Changing a minibinder against a TetR family regulator

The target is a TetR family transcriptional regulator from Actinomycetes.

Target sequence: MTRRDGAALIRAAAERLIAERGIDVPLRDIAAAAHQRNNSAVQYHFGTRDRLITAIVEEGNAAPEARRLELLAEAETQAGGDEVRTLVELIVRPIAEIPYEGGSTHYARFLEQVRNHPAVLGDTAHWTLESPAMRIIMARLDRALAGTQTAALRRMRLTSMATAMFALLANRERELEAGDLDATEAEAATANIVDVLVAILRASPSPKVLAVVRDAH

Starting binder: DDDDDDDDEEDEILDKLEKELFKEILEIFRELIRANKNGGSPKEKASLMSRLDKLLDRYFDVLRRIA

Computed backbone of the complex, before any changes:
């Protein structure tokens, strides 16, 4: 077994166990689940839990990132339409499209468990360099909302949207694994996630929210 | 008066520039995808990444000026 085979087995085991048990699952349990004889195999391949989580995010985000660039190119050729909805579609659909063929993926549930980790928050230098499509989408989404929302409201709403997205995608993934959704129902679940996230971004702010998101002057 | 007309023209120029920069960014990404698929050299990929970084900096600067 090559060093690369061991690292791939560890990433797959960690993704599953973190999805099932949370971010604090012992590294030795990950090594055992990856069929590694050495209890320190995770440390040998990745050094730390944080580096392992980062490696899983970078690996899992590569295909969605490439897909988002393709979808951005396609969307650019379309005249008119709902830009906010289109951009939310581009965020959601590439994650929802991760195939279960040949085995199950736990990536959406993993992301839910690690959503506050620096590798996912999207504000580190390496995240922005590694996810230019997502950075473009988020910047365009922020601009699309700027005509009707203050900067403070936009930050609040984009944070709420991202938080909800991780939970909703994770729940859809659980339903798929349970065999609760046929192909038509799986697509409806994706469309519903987009509907809900757009509604979060467009919700009318209550007076208590307006009191803290207005300009101080 | 003349300031009002200049602002309208600047907004139109910034909107056009944003669209042109975005198209250039997409083209660089398409080139990166082709280079990865066809086994492009590390030097070619590094050159494309450098160009992409410059375009992204310019693009986000334009977005800030529009907003």
């Amino acid at each position: 077994m090559t060093r690369r085979d061991g690292a791939a087995l560890i990433r797959a085991a960690a993704e599953r166990l973190i999805a099932e048990r949370g971010i604090d699952v012992p590294l030795r349990d990950i090594a055992a689940a990856a069929h590694q004889r050495n209890n320190s195999a995770v440390q040998y391949h990745f050094g730390t839990r944080d580096r392992l989580i980062t490696a899983i995010v970078e690996e899992g985000n590569a295909a969605p990132e490439a897909r988002r660039l393709e979808l951005l190119a396609e969307a650019e050729t379309q005249a008119g339409g709902d830009e906010v909805r289109t951009l939310v579609e581009l965020i959601v659909r590439p994650i929802a499209e991760i195939p279960y063929e040949g085995g199950s993926t736990h990536y959406a549930r993993f992301l839910e468990q690690v959503r506050n980790h620096p590798a996912v928050l999207g504000d580190t230098a390496h995240w922005t360099l590694e996810s230019p499509a997502m950075r473009i989408i988020m910047a365009r989404l922020d601009r699309a909302l700027a005509g009707t929302q203050t900067a403070a409201l936009r930050r609040m709403r984009l944070t709420s949207m991202a938080t909800a997205m991780f939970a909703l995608l994770a729940n859809r993934e659980r339903e798929l694994e349970a065999g609760d959704l046929d192909a038509t129902e799986a697509e409806a679940a994706t469309a519903n996630i987009v509907d809900v996230l757009v509604a979060i971004l467009r919700a009318s702010p209550s007076p208590k929210v307006l009191a803290v998101v207005r300009d101080a002057h | 008066d003349d300031d009002d007309d200049d602002d309208d023209e600047e907004d139109e120029i910034l909107d056009k520039l944003e669209k042109e920069l975005f198209k250039e960014i997409l083209e660089i990404f398409r080139e990166l995808i082709r280079a990865n698929k066809n086994g492009g050299s590390p030097k070619e990929k590094a050159s494309l990444m450098s160009r992409l970084d410059k375009l992204l900096d310019r693009y986000f600067d334009v977005l800030r000026r529009i907003a």

Every structure and every change in binding here is a computed prediction, not a measurement.

1. Does Y59S make the starting binder a weaker one? Yes, it is predicted to be weaker. Tyr59, on the binder's second helix, rests against the target's Ile136, and with serine there the complex cannot be modelled reliably. A small polar side chain probably leaves that hydrophobic residue uncovered. The starting binder remains the baseline.

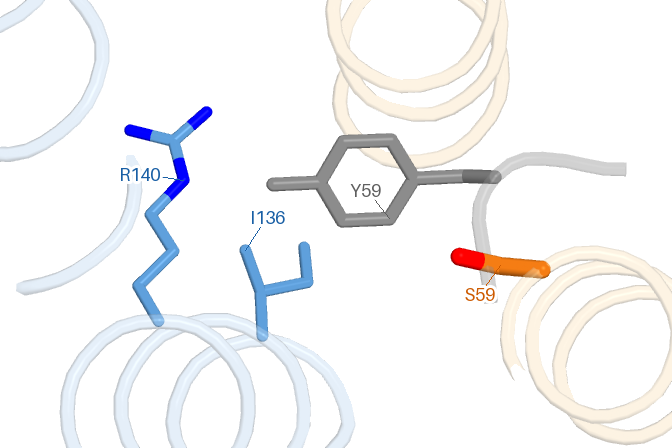
Y59S near the target's Ile136 and Arg140, with the old side chain in gray, the new one in orange and target residues in blue. Dashes in these pictures mark polar contacts in a single prediction; only those that persist from model to model count as bonds in the text.

2. What does L63K do to binding strength? Predicted strength decreases. Leu63, one turn further along the same helix, covers the target's Ala139, while the lysine design has no dependable placement. A positive charge is likely a poor match for an alanine beside the target's Arg140 and Arg143. Leucine stays.

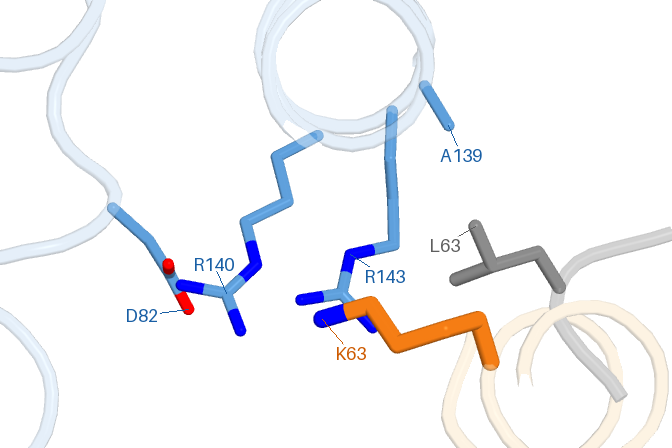
L63K with the target's Asp82, Ala139, Arg140 and Arg143.

3. Is the I25V design a stronger binder? No, it is expected to bind about as well. Ile25, on the binder's first helix, only grazes the target's Ile136, so trimming a methyl group may cost little. The valine design's position on the target is uncertain, though, and the change is not kept.

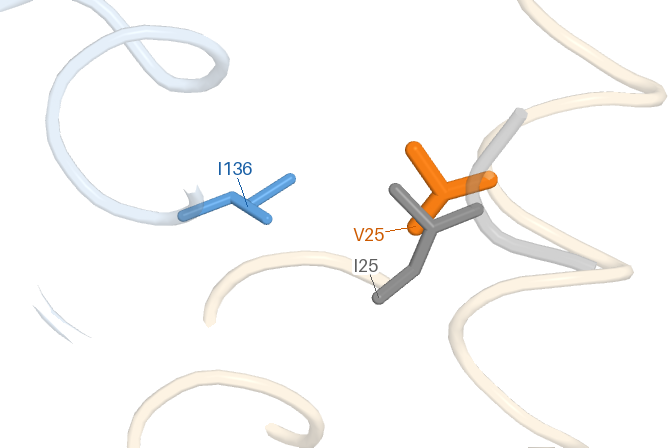
I25V beside the target's Ile136.

4. Does I66G improve affinity for the target? Yes, predicted affinity improves greatly. Ile66, near the end of the second helix, leans on the target's Arg143, whereas glycine makes no lasting contact. Over on the first helix, the binder's Arg30 gains a salt bridge to the target's Glu70. Removing the bulky side chain may let the whole binder settle differently. This design becomes the baseline.

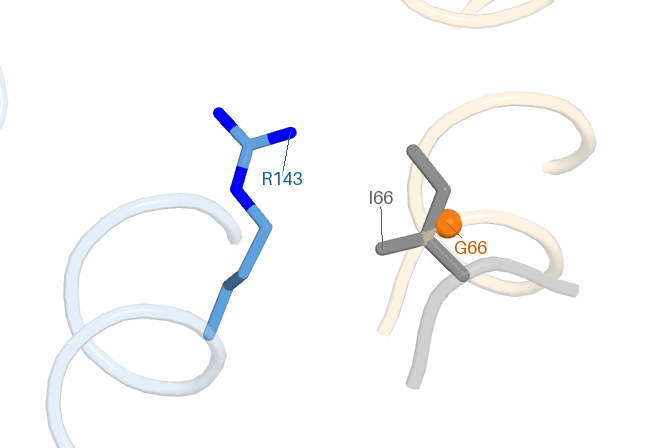
I66G beside the target's Arg143.

5. Is binding tighter, looser or the same with L56I? Much looser, by prediction. Leu56, on the second helix, nestles against the target's Pro132 and Ile136, and its isomer yields no trustworthy complex. The two are similarly hydrophobic, so shape is the likely cause: isoleucine branches closer to the backbone and may not fit the same space. Leucine is retained.

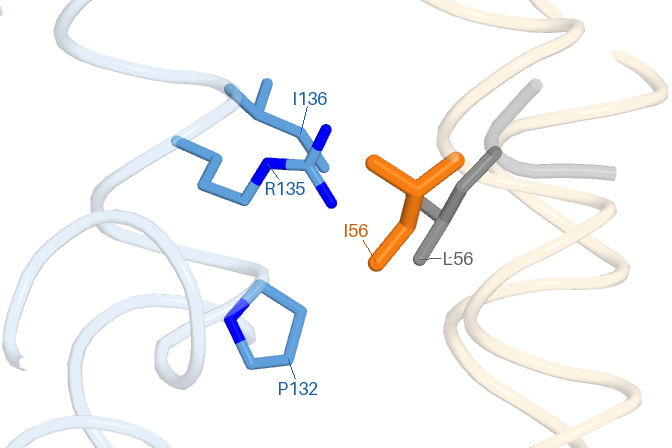
L56I with the target's Pro132, Arg135 and Ile136.

6. Say we put F22D into the binder: gain, loss or no real change? A large predicted loss. Phe22, on the first helix, lies across the target's Leu69, Leu72, Ala73 and Ile136. With aspartate, no convincing binding position emerges. Putting a short, charged side chain on this nonpolar patch probably sacrifices packing and strands a charge away from water. The baseline stands.

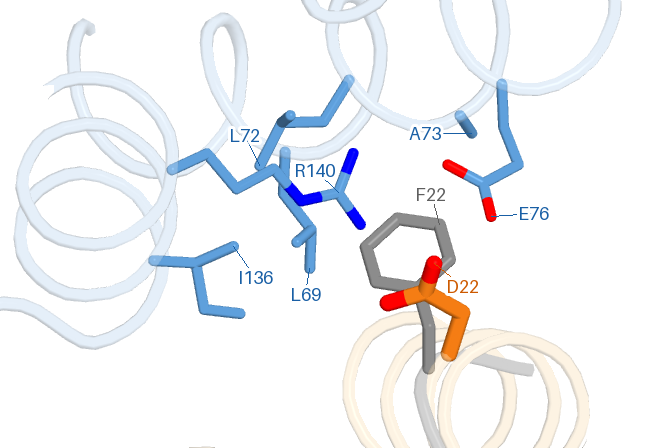
F22D, overlaid on the baseline's pose, with target residues including Leu69, Leu72, Ala73 and Ile136.

7. Does F60Y weaken the binder? Yes, the computed binding is weaker. Phe60, on the second helix, meets the target's Arg135, Ile136 and Ala139. Tyrosine holds on to Ala139 alone, although the binder's Leu56 picks up Arg135. The added hydroxyl seems to push the ring out of its seat, and phenylalanine stays.

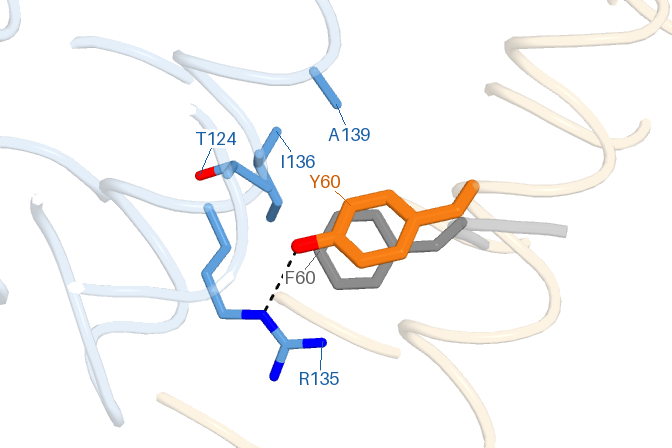
F60Y with the target's Thr124, Arg135, Ile136 and Ala139.

8. How does F29I affect binding strength? It is predicted to decrease. Phe29, on the first helix, contacts the target's Glu65 and Leu69. Isoleucine keeps Leu69 and trades Glu65 for Pro132, and the salt bridge from the binder's Arg30 to the target's Glu70 disappears. The longer reach of a ring may help hold this stretch of helix in place. The change is dropped.

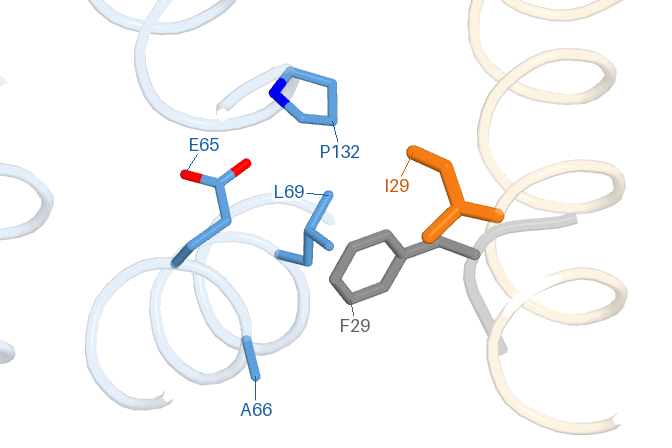
F29I with the target's Glu65, Ala66, Leu69 and Pro132.

9. Do I25Y, L56N and L63Y together make a stronger binder? No, the prediction is for a far weaker one. In the baseline, Ile25 brushes the target's Ile136, Leu56 meets Pro132 and Ile136, and Leu63 meets Ala139 and Arg143. The new design cannot be placed with any assurance. Polar asparagine is a plausible culprit, since even isoleucine fares badly at 56, but the effects cannot be separated. None of the changes is kept.

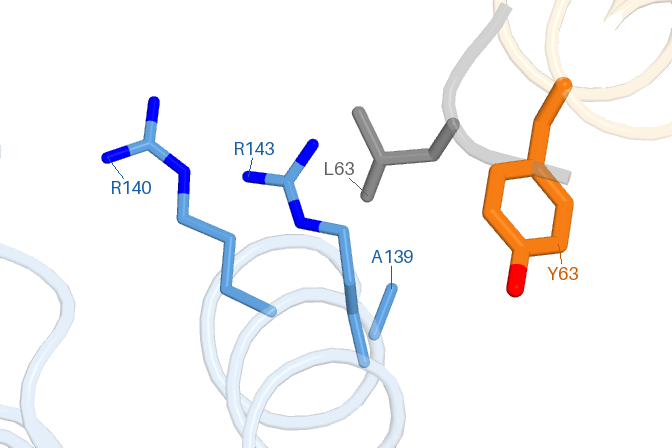
L63Y, overlaid on the baseline's pose, with the target's Ala139, Arg140 and Arg143.

10. Does combining F29L, R30L and Y59D improve affinity? No, predicted affinity drops sharply, and the binding position is uncertain. The binder gives up the Phe29 ring against the target's Glu65 and Leu69, and the Arg30 charge that pairs with Glu70. It also loses Tyr59, which in this baseline both covers the target's Ile136 and hydrogen-bonds to Arg140. Any of these could contribute, and the baseline is unchanged.

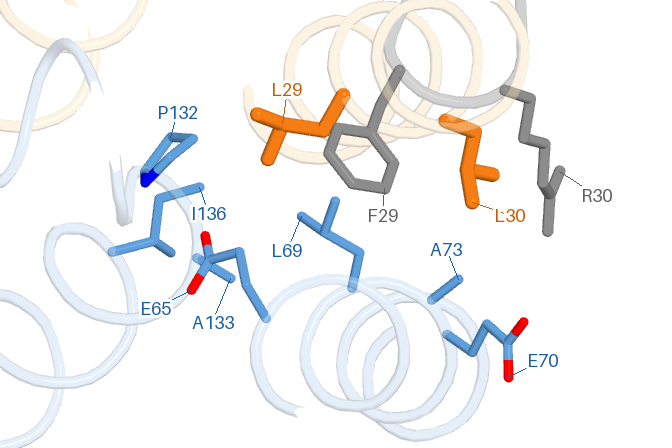
F29L and R30L with target residues including Glu65, Leu69, Glu70 and Pro132.

11. What is the verdict on F22Y, I25K and F60M: tighter, looser or the same? Far looser in the prediction, with no reliable arrangement of the two proteins. The binder's Phe22, Ile25 and Phe60 all touch the target's Ile136, Ile25 only lightly. Adding a hydroxyl and a charge while swapping a ring for a flexible chain may spoil this hydrophobic cluster, though no single change can be blamed. All are discarded.

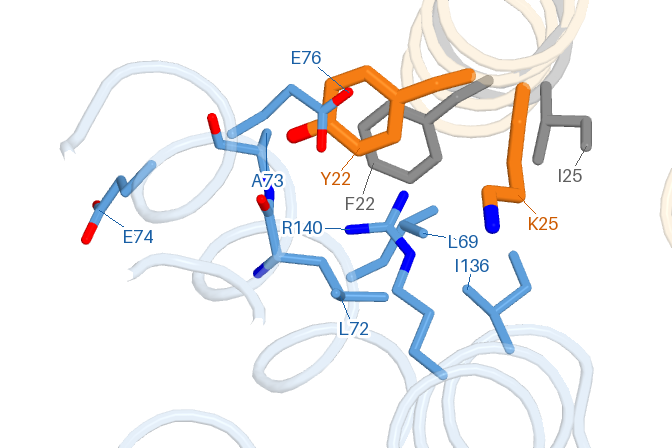
F22Y and I25K, overlaid on the baseline's pose, with target residues including Leu69, Leu72, Ala73 and Ile136.

12. Suppose we make R30G: is that a gain, a loss or no real change? A predicted loss. Glycine cannot replace Arg30's salt bridge to the target's Glu70 and makes no persistent contact of its own. The neighboring binder residue, Phe29, also lets go of the target's Glu65. This suggests the charge pair helps anchor the first helix, although glycine could also loosen the helix itself. Arginine stays.

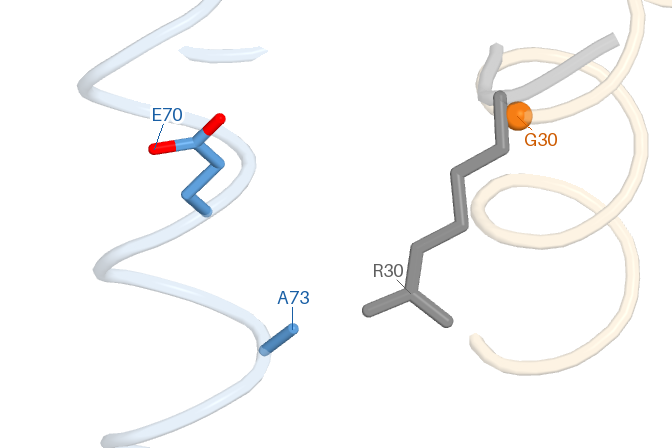
R30G with the target's Glu70 and Ala73.

13. Does L63I make this a weaker binder? Not weaker; it is predicted to be stronger, in fact. Leu63 sits against the target's Ala139 and Arg143, while isoleucine only skims Ala139, Arg140 and Arg143. The side chain remains hydrophobic, but these lighter contacts do not explain the gain. This design is the new baseline, carrying L63I along with I66G.

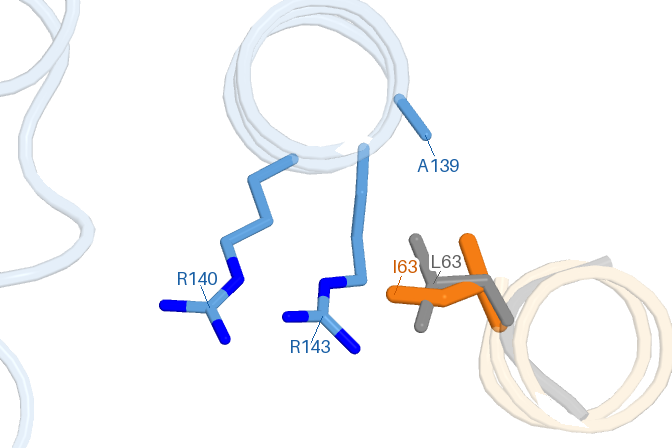
L63I with the target's Ala139, Arg140 and Arg143.

14. What is the joint impact of F29L, M49Y and F60I? Computed binding strength decreases. Leu29 keeps the target's Leu69 and Pro132 but misses Ala66, which Phe29 reaches in this baseline. Tyr49, on the second helix, loses methionine's contact with the target's Leu129. Ile60 retains the target's Arg135 but not Ile136 or Ala139, and the Arg30 bridge to Glu70 breaks. The binder's Asp57 does gain a salt bridge to Arg135, and its Ile63 presses closer to Ala139 and Arg143, but apparently this is too little compensation. The baseline holds.

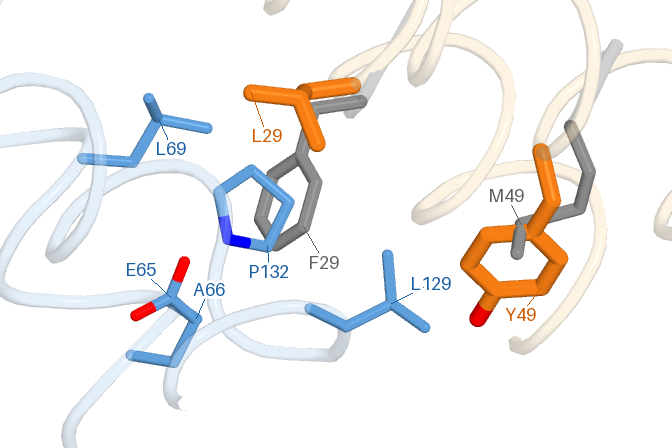
F29L and M49Y with the target's Glu65, Ala66, Leu69, Leu129 and Pro132.

15. Is the design with F22W, F29V and L56I a stronger binder? No, it is expected to be much weaker, and its placement is unresolved. Tryptophan may crowd Phe22's site among the target's Leu72, Ala73, Glu76 and Ile136, while valine may fall short of Phe29's span across Ala66, Leu69 and Pro132. L56I is already costly alone, so this says little about the other changes. None is carried forward.

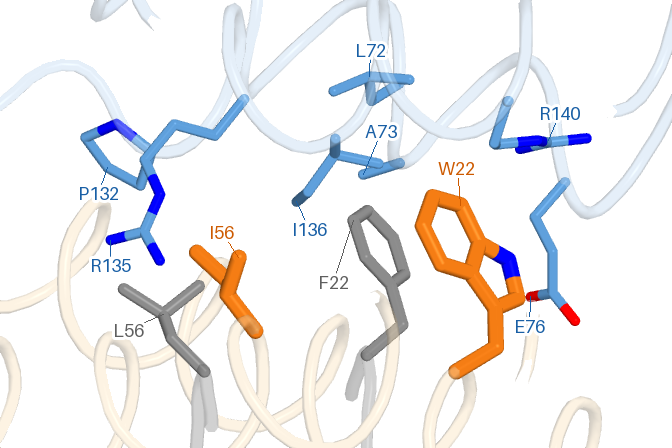
F22W and L56I with target residues including Leu72, Ala73, Glu76, Pro132 and Ile136.

16. Do F29Y, M49K and I63F together improve affinity? Yes, modelled affinity improves by a wide margin. Tyr29 keeps the target's Leu69 and Pro132 and shifts from Ala66 to Glu65, which it both lies against and hydrogen-bonds to. Phe63 rests firmly on the target's Ala139, Arg140 and Arg143, where isoleucine only skims, perhaps because a broad ring suits the long arginine side chains. Lys49 gives up methionine's contact with the target's Leu129. This comparison cannot divide the credit, and all three changes join the baseline.

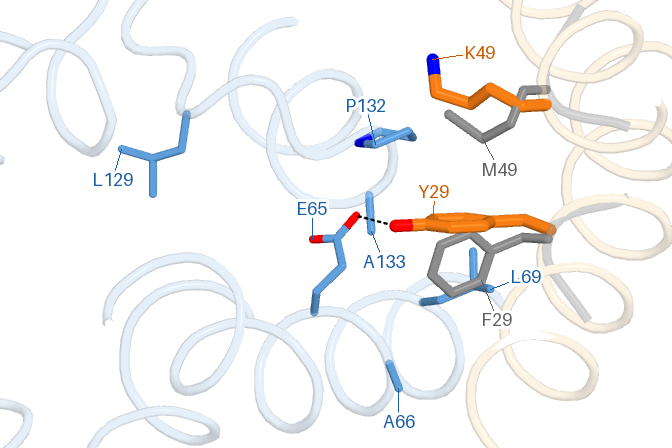
F29Y and M49K with target residues including Glu65, Leu69, Leu129 and Pro132.

17. Tighter, looser or the same with Y29F? Looser, by prediction. Phenylalanine still meets the target's Glu65, Leu69 and Pro132, but cannot hydrogen-bond to Glu65. The binder's Phe22 gains a contact with Leu69, which does not make up the difference. Since only the hydroxyl is removed, its hydrogen bond probably accounts for part of the gain in design 16. Tyrosine stays.

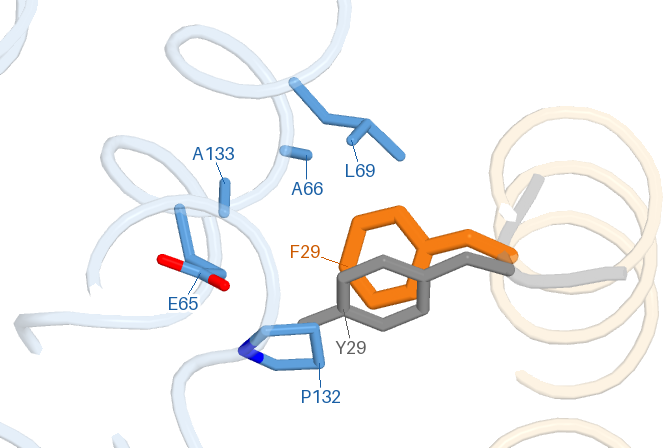
Y29F with the target's Glu65, Ala66, Leu69, Pro132 and Ala133.

The best overall is design 16, which differs from the start by F29Y, M49K, L63F and I66G. It is predicted to bind far more strongly than the starting binder, and its interface is modelled with confidence.

Final binder: DDDDDDDDEEDEILDKLEKELFKEILEIYRELIRANKNGGSPKEKASLKSRLDKLLDRYFDVFRRGA

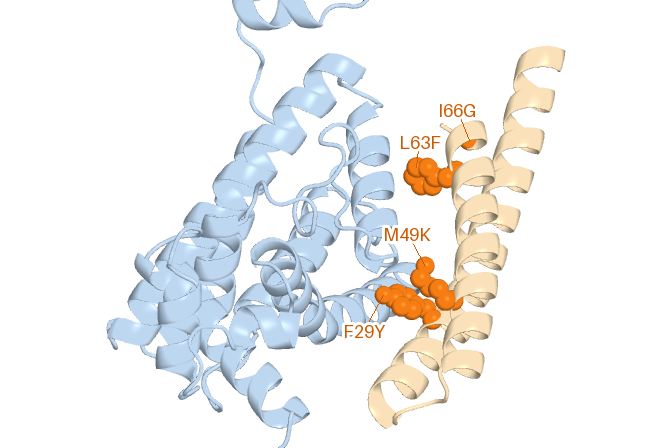
The final complex, with the target in pale blue, the binder in pale orange and the side chains that differ from the start as orange spheres.

What does this target want from a binder? The predictions favor a well-fitted hydrophobic core with polar partners at its edges. On the binder's first helix, that means Phe22 against the target's Leu72, Ala73, Glu76 and Ile136, and Tyr29 covering Leu69 and Pro132 while hydrogen-bonding to Glu65. Arg30 supplies a positive charge for the target's Glu70. The binder's Leu26 and Ile33 add nonpolar contacts and its Glu18 pairs with the target's Arg143, though these positions are never varied.

On the second helix, the predictions favor Leu56 at the target's Pro132, Tyr59 at Ile136 and Arg140, and Phe60 across Arg135, Ile136 and Ala139. Position 63 appears to want a hydrophobic side chain: isoleucine outdoes leucine, and phenylalanine features in the best design, though it is never tested alone. Glycine is favored over isoleucine at 66, and the contact between the binder's Met49 and the target's Leu129 seems dispensable.

The predictions argue against aspartate at 22, lysine at 63, a small side chain at 59, and giving up the ring at 29 or the arginine at 30. Even conservative swaps need care, since isoleucine at 56 and tyrosine at 60 both lower predicted binding. A hydroxyl seems most welcome where the target offers it a partner, as it does for Tyr29 and Tyr59.